The target is a DUF1654 domain-containing protein from Salinicola.

Target sequence: MVISFPTPEARLRRRVEKLISVAHANRRHQVTISRGEGEPVNVWERLVEQFDDSDRIHVIHITRHDILLNWCSSTSGLAS

Starting minibinder: PSAEEKRRAMEFIYRENREAYEEMRRRVEARYGPGSKEARERLRRAARRLMRNLMRRLREVMRAP

Folding the sequences together gives this model.
């Protein structure tokens, strides 16, 4: 029998994607996201690094556990 | 977009920036203590990054065809 659980990384990514989707649906271009108590620091940092590598999303670090994501113009163009 | 549409977009961006700054201050002060050296340093750093983001967003609006 194979026991399959979502990894902490998969759970965090799904949560963050949902928060981004909700903000976008409300016509916002940004969202503040906090690391949850059950979300390991290494997993959080790895996800934040992936956003930091993106040219479509800008990351602003607020505290060591809080970030602001901004995707201004992510659907209509990129800054040159 | 028209000049009026650009003006309204910039007003929205300024409002979002102010809201973001207030949220940042609340989180920084809750995490590090109001008035602490750590809170002041963190808030100043975060505010600089937020200002850069604001300028980026405003430039994007001004360049829109």

All structures and binding effects here are computed predictions that only experiments could confirm.

The first round changes binder alanine 20 to methionine, and the prediction puts it behind the parent, meaning the best design so far. Ala20, on helix 1, only grazes target Gln30 and Leu68. The methionine variant cannot be placed reliably on the target, which may mean that a long side chain lacks room here.

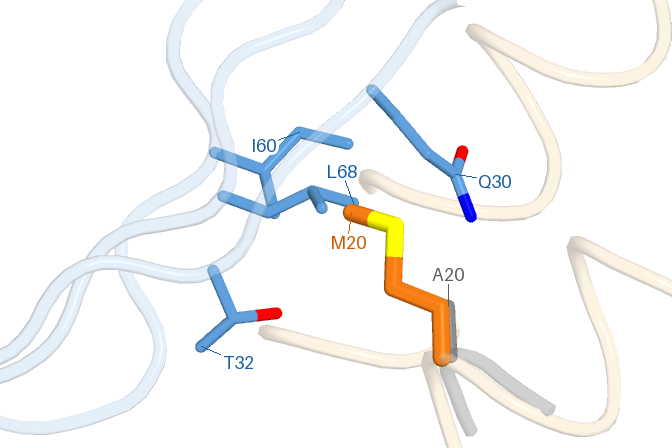
Alanine 20 to methionine is overlaid on the parent's pose, with the old side chain gray, the new one orange and target Gln30, Thr32, Ile60 and Leu68 blue. These views use one predicted model apiece and draw its polar contacts as dashes; some don't hold up in repeat predictions, and the text doesn't count them.

Glutamate 16 to aspartate, also on helix 1, comes out behind. Glu16 rests against target Arg28 and Gln30, making a salt bridge to the arginine and a backbone hydrogen bond to the glutamine. Aspartate keeps the charge but is one carbon shorter, so reach may matter, although its own contacts are uncertain.

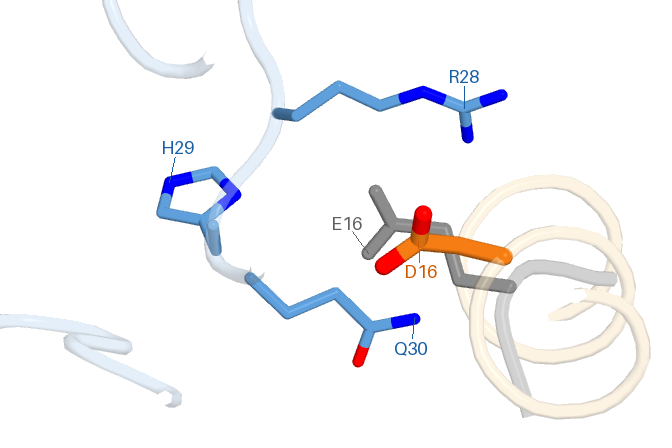
Glutamate 16 to aspartate appears in the parent's pose beside target Arg28, His29 and Gln30.

The next round tries glutamate 23 to alanine, which falls behind in the prediction. Glu23 lies on helix 1 against target Thr32. The variant has no dependable pose, and alanine is plausibly too short to cover that threonine.

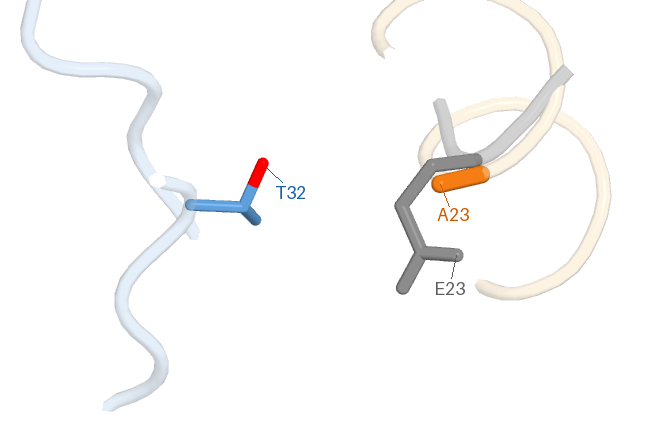
Glutamate 23 to alanine is shown with target Thr32, using the parent's pose.

Combining glutamate 16 to methionine, methionine 24 to arginine and glutamate 60 to arginine leaves the design behind the parent. The edits remove the charge that pairs with target Arg28, put a charge where binder Met24 meets the hydrophobic target residues Ile62 and Leu68, and replace helix 2's hydrogen-bond partner for target Ser73. With no clear pose, the blame cannot be divided among them.

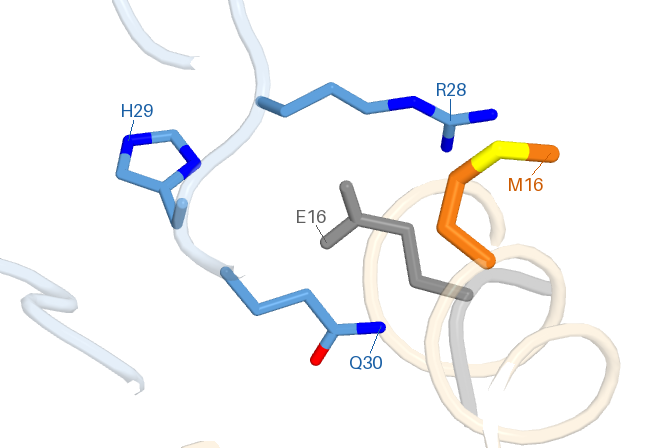
Glutamate 16 to methionine is laid onto the parent's pose near target Arg28, His29 and Gln30.

On its own, glutamate 16 to alanine also trails the parent. Its placement is uncertain, but a methyl group cannot form a salt bridge with target Arg28. Taken with the aspartate result, this suggests that the position benefits from glutamate's combination of length and polarity.

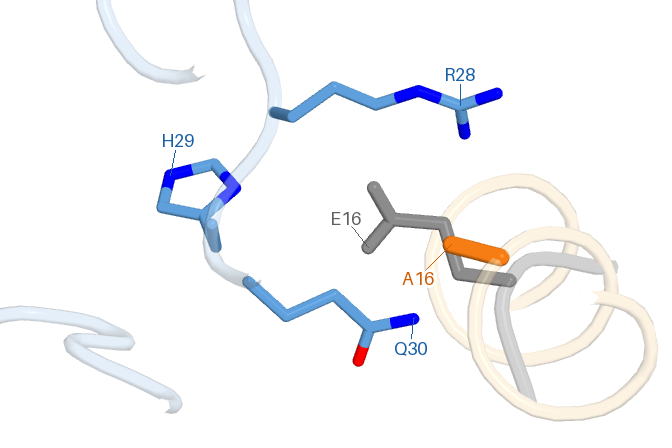
Target Arg28, His29 and Gln30 accompany glutamate 16 to alanine in the parent's pose.

Glutamate 23 to glutamine, methionine 24 to isoleucine and arginine 57 to methionine together come out ahead in the prediction. Gln23 stays against target Thr32 and adds a hydrogen bond to it, while Ile24 keeps target Ile62 but lets go of Leu68. On helix 2, Met57 trades arginine's hydrogen bond to target Gln30 for contact with target His29 and Cys72, surfaces that should suit a flexible, nonpolar side chain.

Elsewhere, binder Glu16 shifts its packing from target Gln30 to His29, to which it also hydrogen-bonds, and binder Arg49 bonds to the backbone of target Val59. Binder Arg31 and Tyr32 lose their packing against target His65 and Thr63, respectively. This round cannot credit any single edit, and all three pass into the new parent.

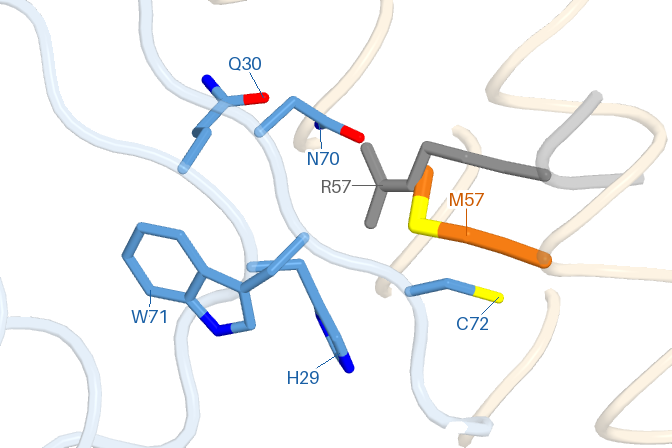
Arginine 57 to methionine is shown among target His29, Gln30, Asn70, Trp71 and Cys72.

A round joining glutamate 19 to isoleucine, alanine 20 to tyrosine and methionine 57 to isoleucine lands far behind. No trustworthy pose emerges, and several causes are possible. Ile19 cannot keep glutamate's salt bridge to target Arg28, Tyr20 may crowd target Gln30 and Leu68, and the branched Ile57 may fit poorly against target His29 and Cys72.

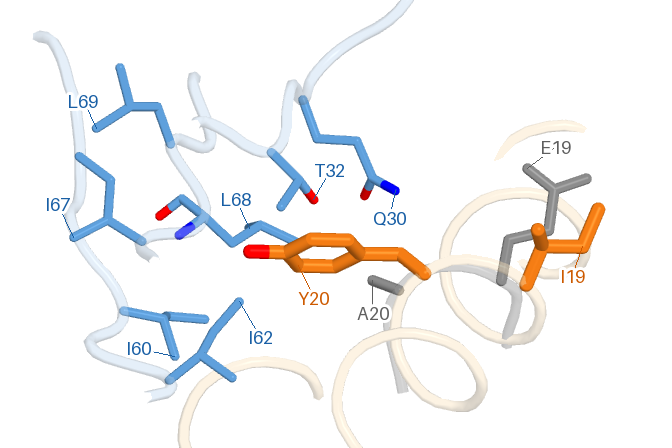
Alanine 20 to tyrosine and glutamate 19 to isoleucine are overlaid on the parent's pose, with target residues including Gln30, Thr32 and Leu68.

With glutamate 60 to leucine, the design comes out behind. In this parent, Glu60 only skims target Cys72 and Ser73. The variant's position is unresolved, and such light contacts do not explain the setback.

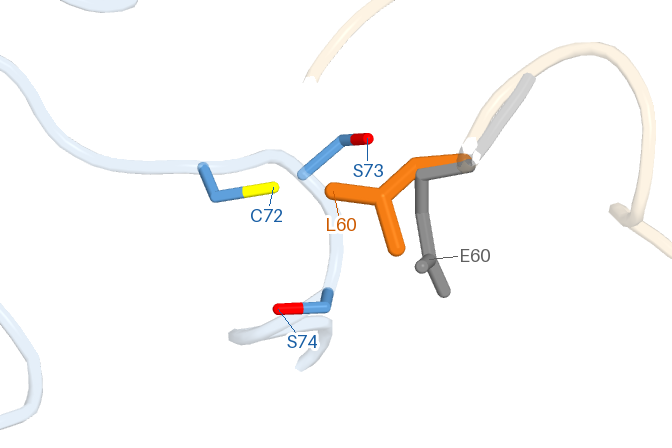
Glutamate 60 to leucine sits in the parent's pose by target Cys72, Ser73 and Ser74.

The prediction places the trio of glutamate 16 to glutamine, methionine 57 to glutamate and glutamate 60 to lysine far behind. Neutral Gln16 cannot make the salt bridge to target Arg28, Glu57 puts a charge where methionine covers target His29 and Cys72, and Lys60 reverses a charge near target Ser73. Any of these could contribute, and there is no reliable pose to consult.

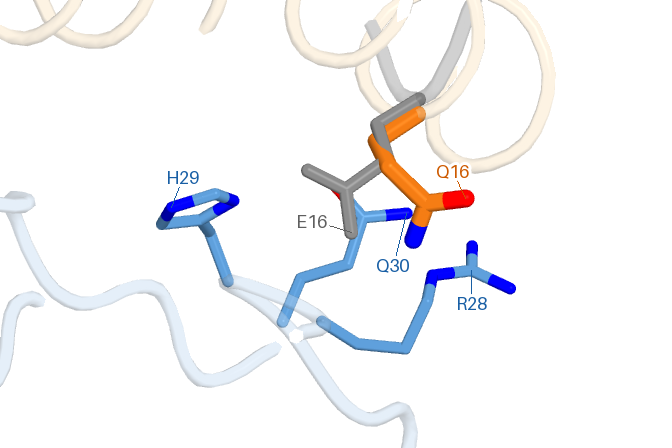
Glutamate 16 to glutamine is drawn on the parent's pose with target Arg28, His29 and Gln30.

Glutamate 19 to aspartate, tyrosine 32 to phenylalanine and arginine 49 to lysine come out far behind as a group. In the parent, Glu19 pairs with target Arg28, Tyr32 brushes target Thr63, and Arg49 reaches from helix 2 to target Ile60 and the Val59 backbone. The new contacts are uncertain, but even chemically similar replacements alter reach and hydrogen bonding, which may matter here.

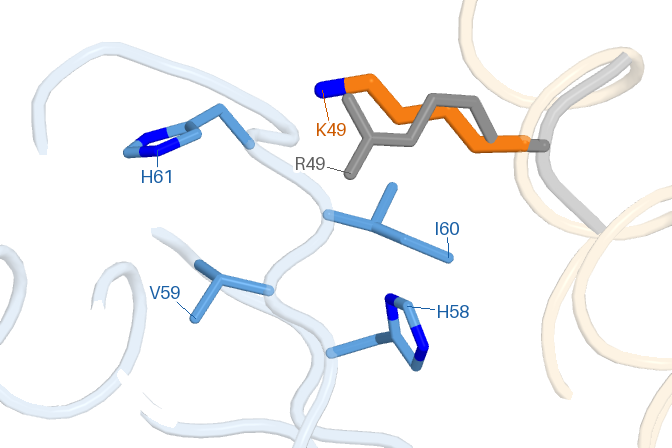
Arginine 49 to lysine appears alongside target His58, Val59, Ile60 and His61.

Changing alanine 20 to glycine puts the design far behind, with no settled pose. Alanine's faint contact with target Gln30 and Leu68 seems too small to account for this. Glycine tends to destabilize helices, so alanine may offer a useful balance, supporting helix 1 without the bulk of methionine or tyrosine.

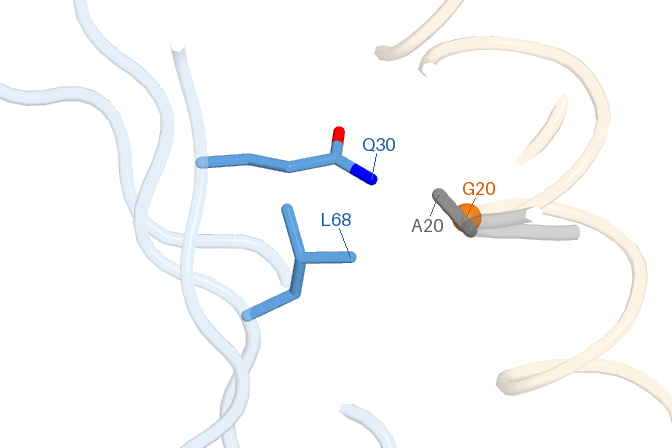
Alanine 20 to glycine is shown near target Gln30 and Leu68.

Next come valine 28 to tyrosine, arginine 49 to threonine and leucine 50 to tyrosine, which together fall far behind. Binder Val28 lightly touches target Ile62, while binder Leu50 and Arg49 lie against target Ile60. The aromatic rings may overfill this area, and threonine may not reach the backbone of target Val59, but the model offers no firm placement to test either idea.

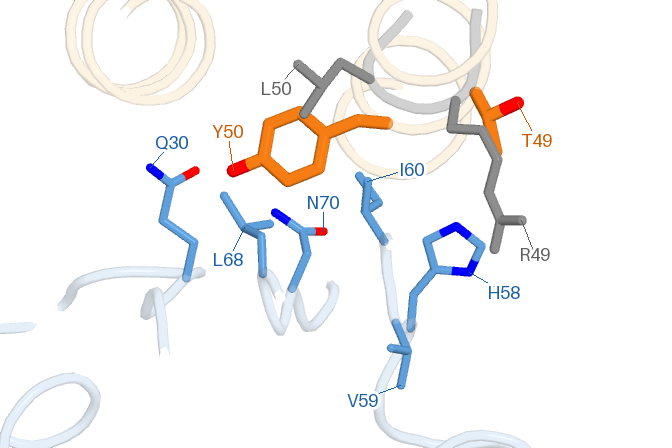
Arginine 49 to threonine and leucine 50 to tyrosine are set on the parent's pose, with target residues including Val59, Ile60 and Leu68.

Glutamate 60 to histidine ends up behind the parent. As with leucine, the pose is uncertain, and the marginal contact with target Cys72 and Ser73 supplies no clear reason.

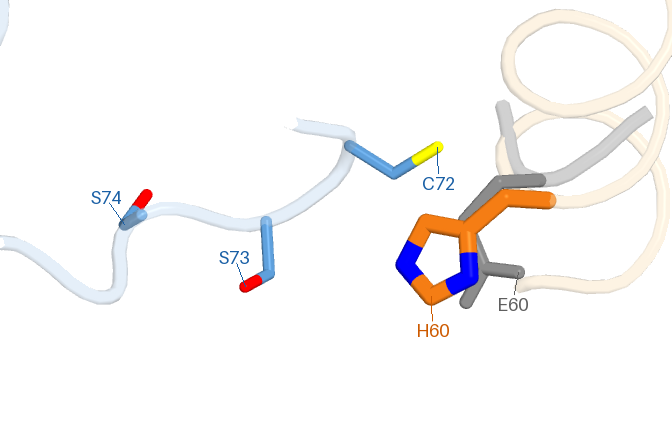
Glutamate 60 to histidine is pictured with target Cys72, Ser73 and Ser74.

Phenylalanine 12 to aspartate moves ahead in the prediction and is carried forward. Phe12, on helix 1, leans on target Arg28 and His29, whereas Asp12 makes no lasting contact with the target. The contacts therefore do not explain the gain, though a negative charge may suit the neighborhood of target Arg27 and Arg28.

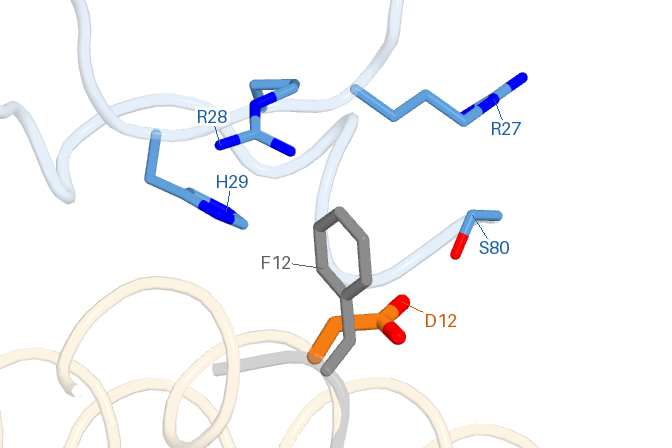
Phenylalanine 12 to aspartate is shown with target Arg27, Arg28, His29 and Ser80.

Isoleucine 24 to lysine drops far behind. Ile24 makes a hydrophobic contact with target Ile62, but the variant adopts a different pose, in which Lys24 forms a salt bridge with target Asp52 and bonds to its backbone. The original site probably accommodates a charge poorly, and a new salt bridge elsewhere need not compensate.

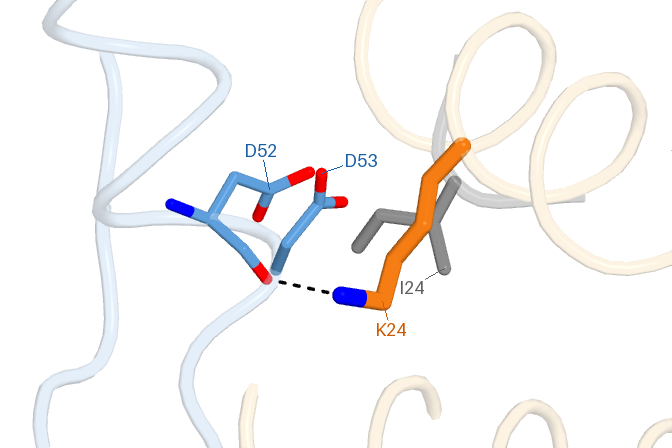
Isoleucine 24 to lysine appears by target Asp52 and Asp53, with the parent laid onto the new pose.

Arginine 27 to alanine comes out far ahead in the prediction and joins the parent. Arg27, on helix 1, lies against target Thr32, Ile62 and Asp66, with a hydrogen bond to Ser34 and a salt bridge to Asp66. Ala27 hardly reaches those last two residues.

The pose shifts, however. Binder Asn17 now bonds to target Gln30, binder Gln23 exchanges its earlier bond with target Thr32 for one to that residue's backbone, and binder Ile24 also meets Thr32. Binder Glu16 loses its backbone bond to target Gln30, and binder Arg31 its packing against target Thr63. Removing a bulky side chain, even a well-connected one, may let the helix settle more favorably on the target's strands.

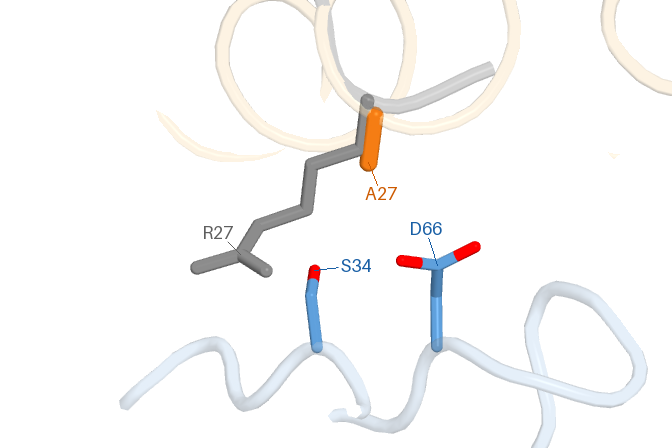
Arginine 27 to alanine appears by target Ser34 and Asp66, with the parent laid onto the new pose.

The round with isoleucine 24 to tryptophan finishes far behind. Ile24 now nestles among target Thr32, Ile62 and Asp66. The variant finds no convincing pose, suggesting that tryptophan's double ring is too large for this space.

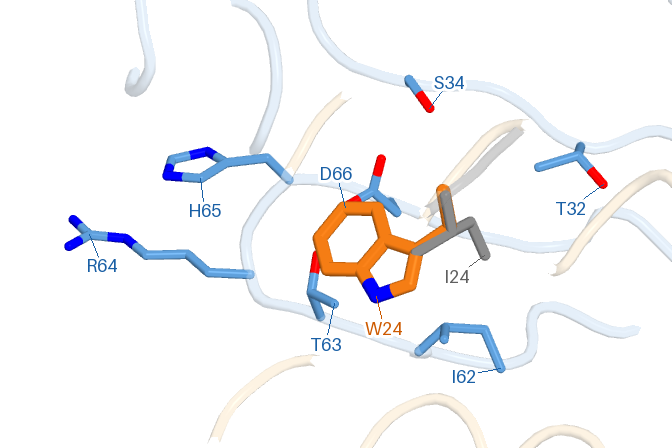
Isoleucine 24 to tryptophan is overlaid on the parent's pose, with target residues including Thr32, Ile62 and Asp66.

For asparagine 53 to leucine, the prediction is far behind the parent. Asn53, on helix 2, hydrogen-bonds to target Gln30 and touches target Ile60 and Leu68. Leucine contacts target Ile60 and Asn70, but its side chain cannot make that bond. The pose shifts, and binder Asn17, Gln23 and Ile24 lose their recently gained contacts, so the amide may help hold both helices in position.

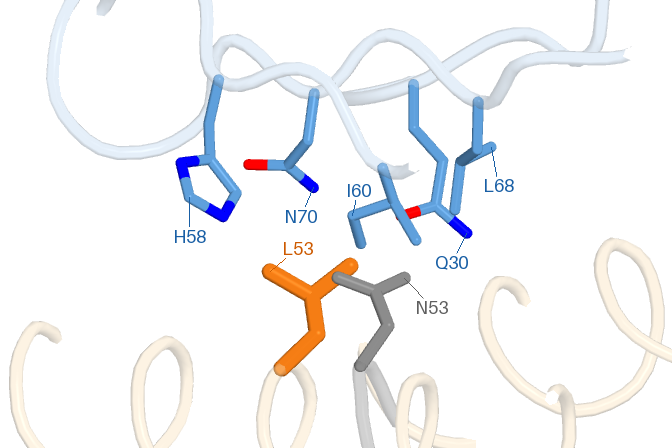
Asparagine 53 to leucine is shown among target Gln30, His58, Ile60, Leu68 and Asn70.

Returning methionine 57 to arginine sends the design far behind. Met57 covers target His29, Gln30 and Cys72, while arginine offers only a hydrogen bond to Gln30. Binder Glu16 moves toward target Gln30, and both it and binder Ile13 lose their packing against target His29. This single edit isolates methionine's value in the current parent, probably as part of a cluster around that histidine.

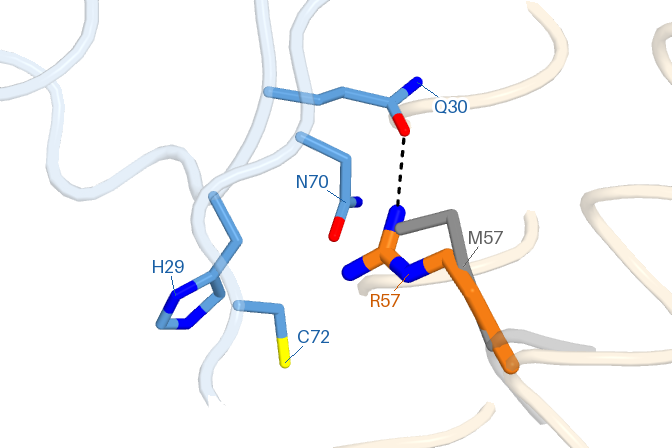
Methionine 57 to arginine is drawn with target His29, Gln30, Asn70 and Cys72.

The best design overall carries phenylalanine 12 to aspartate, glutamate 23 to glutamine, methionine 24 to isoleucine, arginine 27 to alanine and arginine 57 to methionine. It comes out far ahead of the start in the prediction, with a confidently modelled interface.

Final minibinder: PSAEEKRRAMEDIYRENREAYEQIRRAVEARYGPGSKEARERLRRAARRLMRNLMRMLREVMRAP

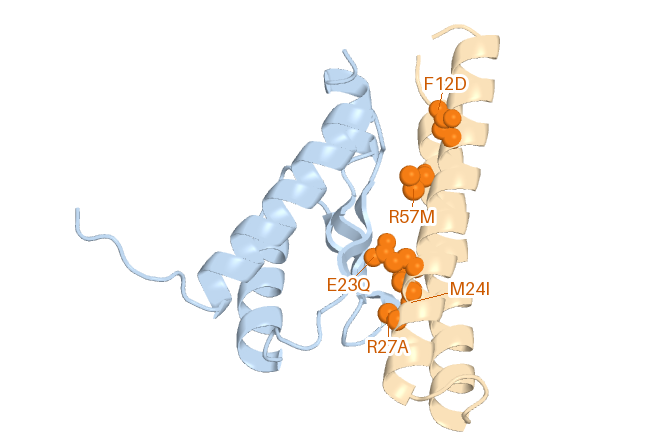
The whole final complex shows the target in pale blue, the binder in pale orange and the side chains that differ from the start as orange spheres.

Against this target, the predictions favor a binder that holds the Arg28 and His29 loop while covering the neighboring strands. At the loop, they favor glutamates at binder positions 16 and 19, bonding to target His29 and Arg28 respectively, with binder Ile13 and Met57 supplying nonpolar contact around the histidine. Along the strands, the preferred design uses amides: Asn17 and Asn53 for target Gln30, and Gln23 for the backbone of target Thr32. Its medium-sized hydrophobic residues, Ile24 and Leu50, cover target Ile62, while its Arg31, Arg49 and Arg56 reach target His65, Ile62 and Asn70.

The predictions also favor alanine at binder positions 20 and 27 and, for less clear reasons, acidic residues at 12 and 60. They disfavor shortening Glu16, glycine or bulk at 20, alanine at 23, a positive charge or large ring at 24, leucine at 53 and arginine at 57.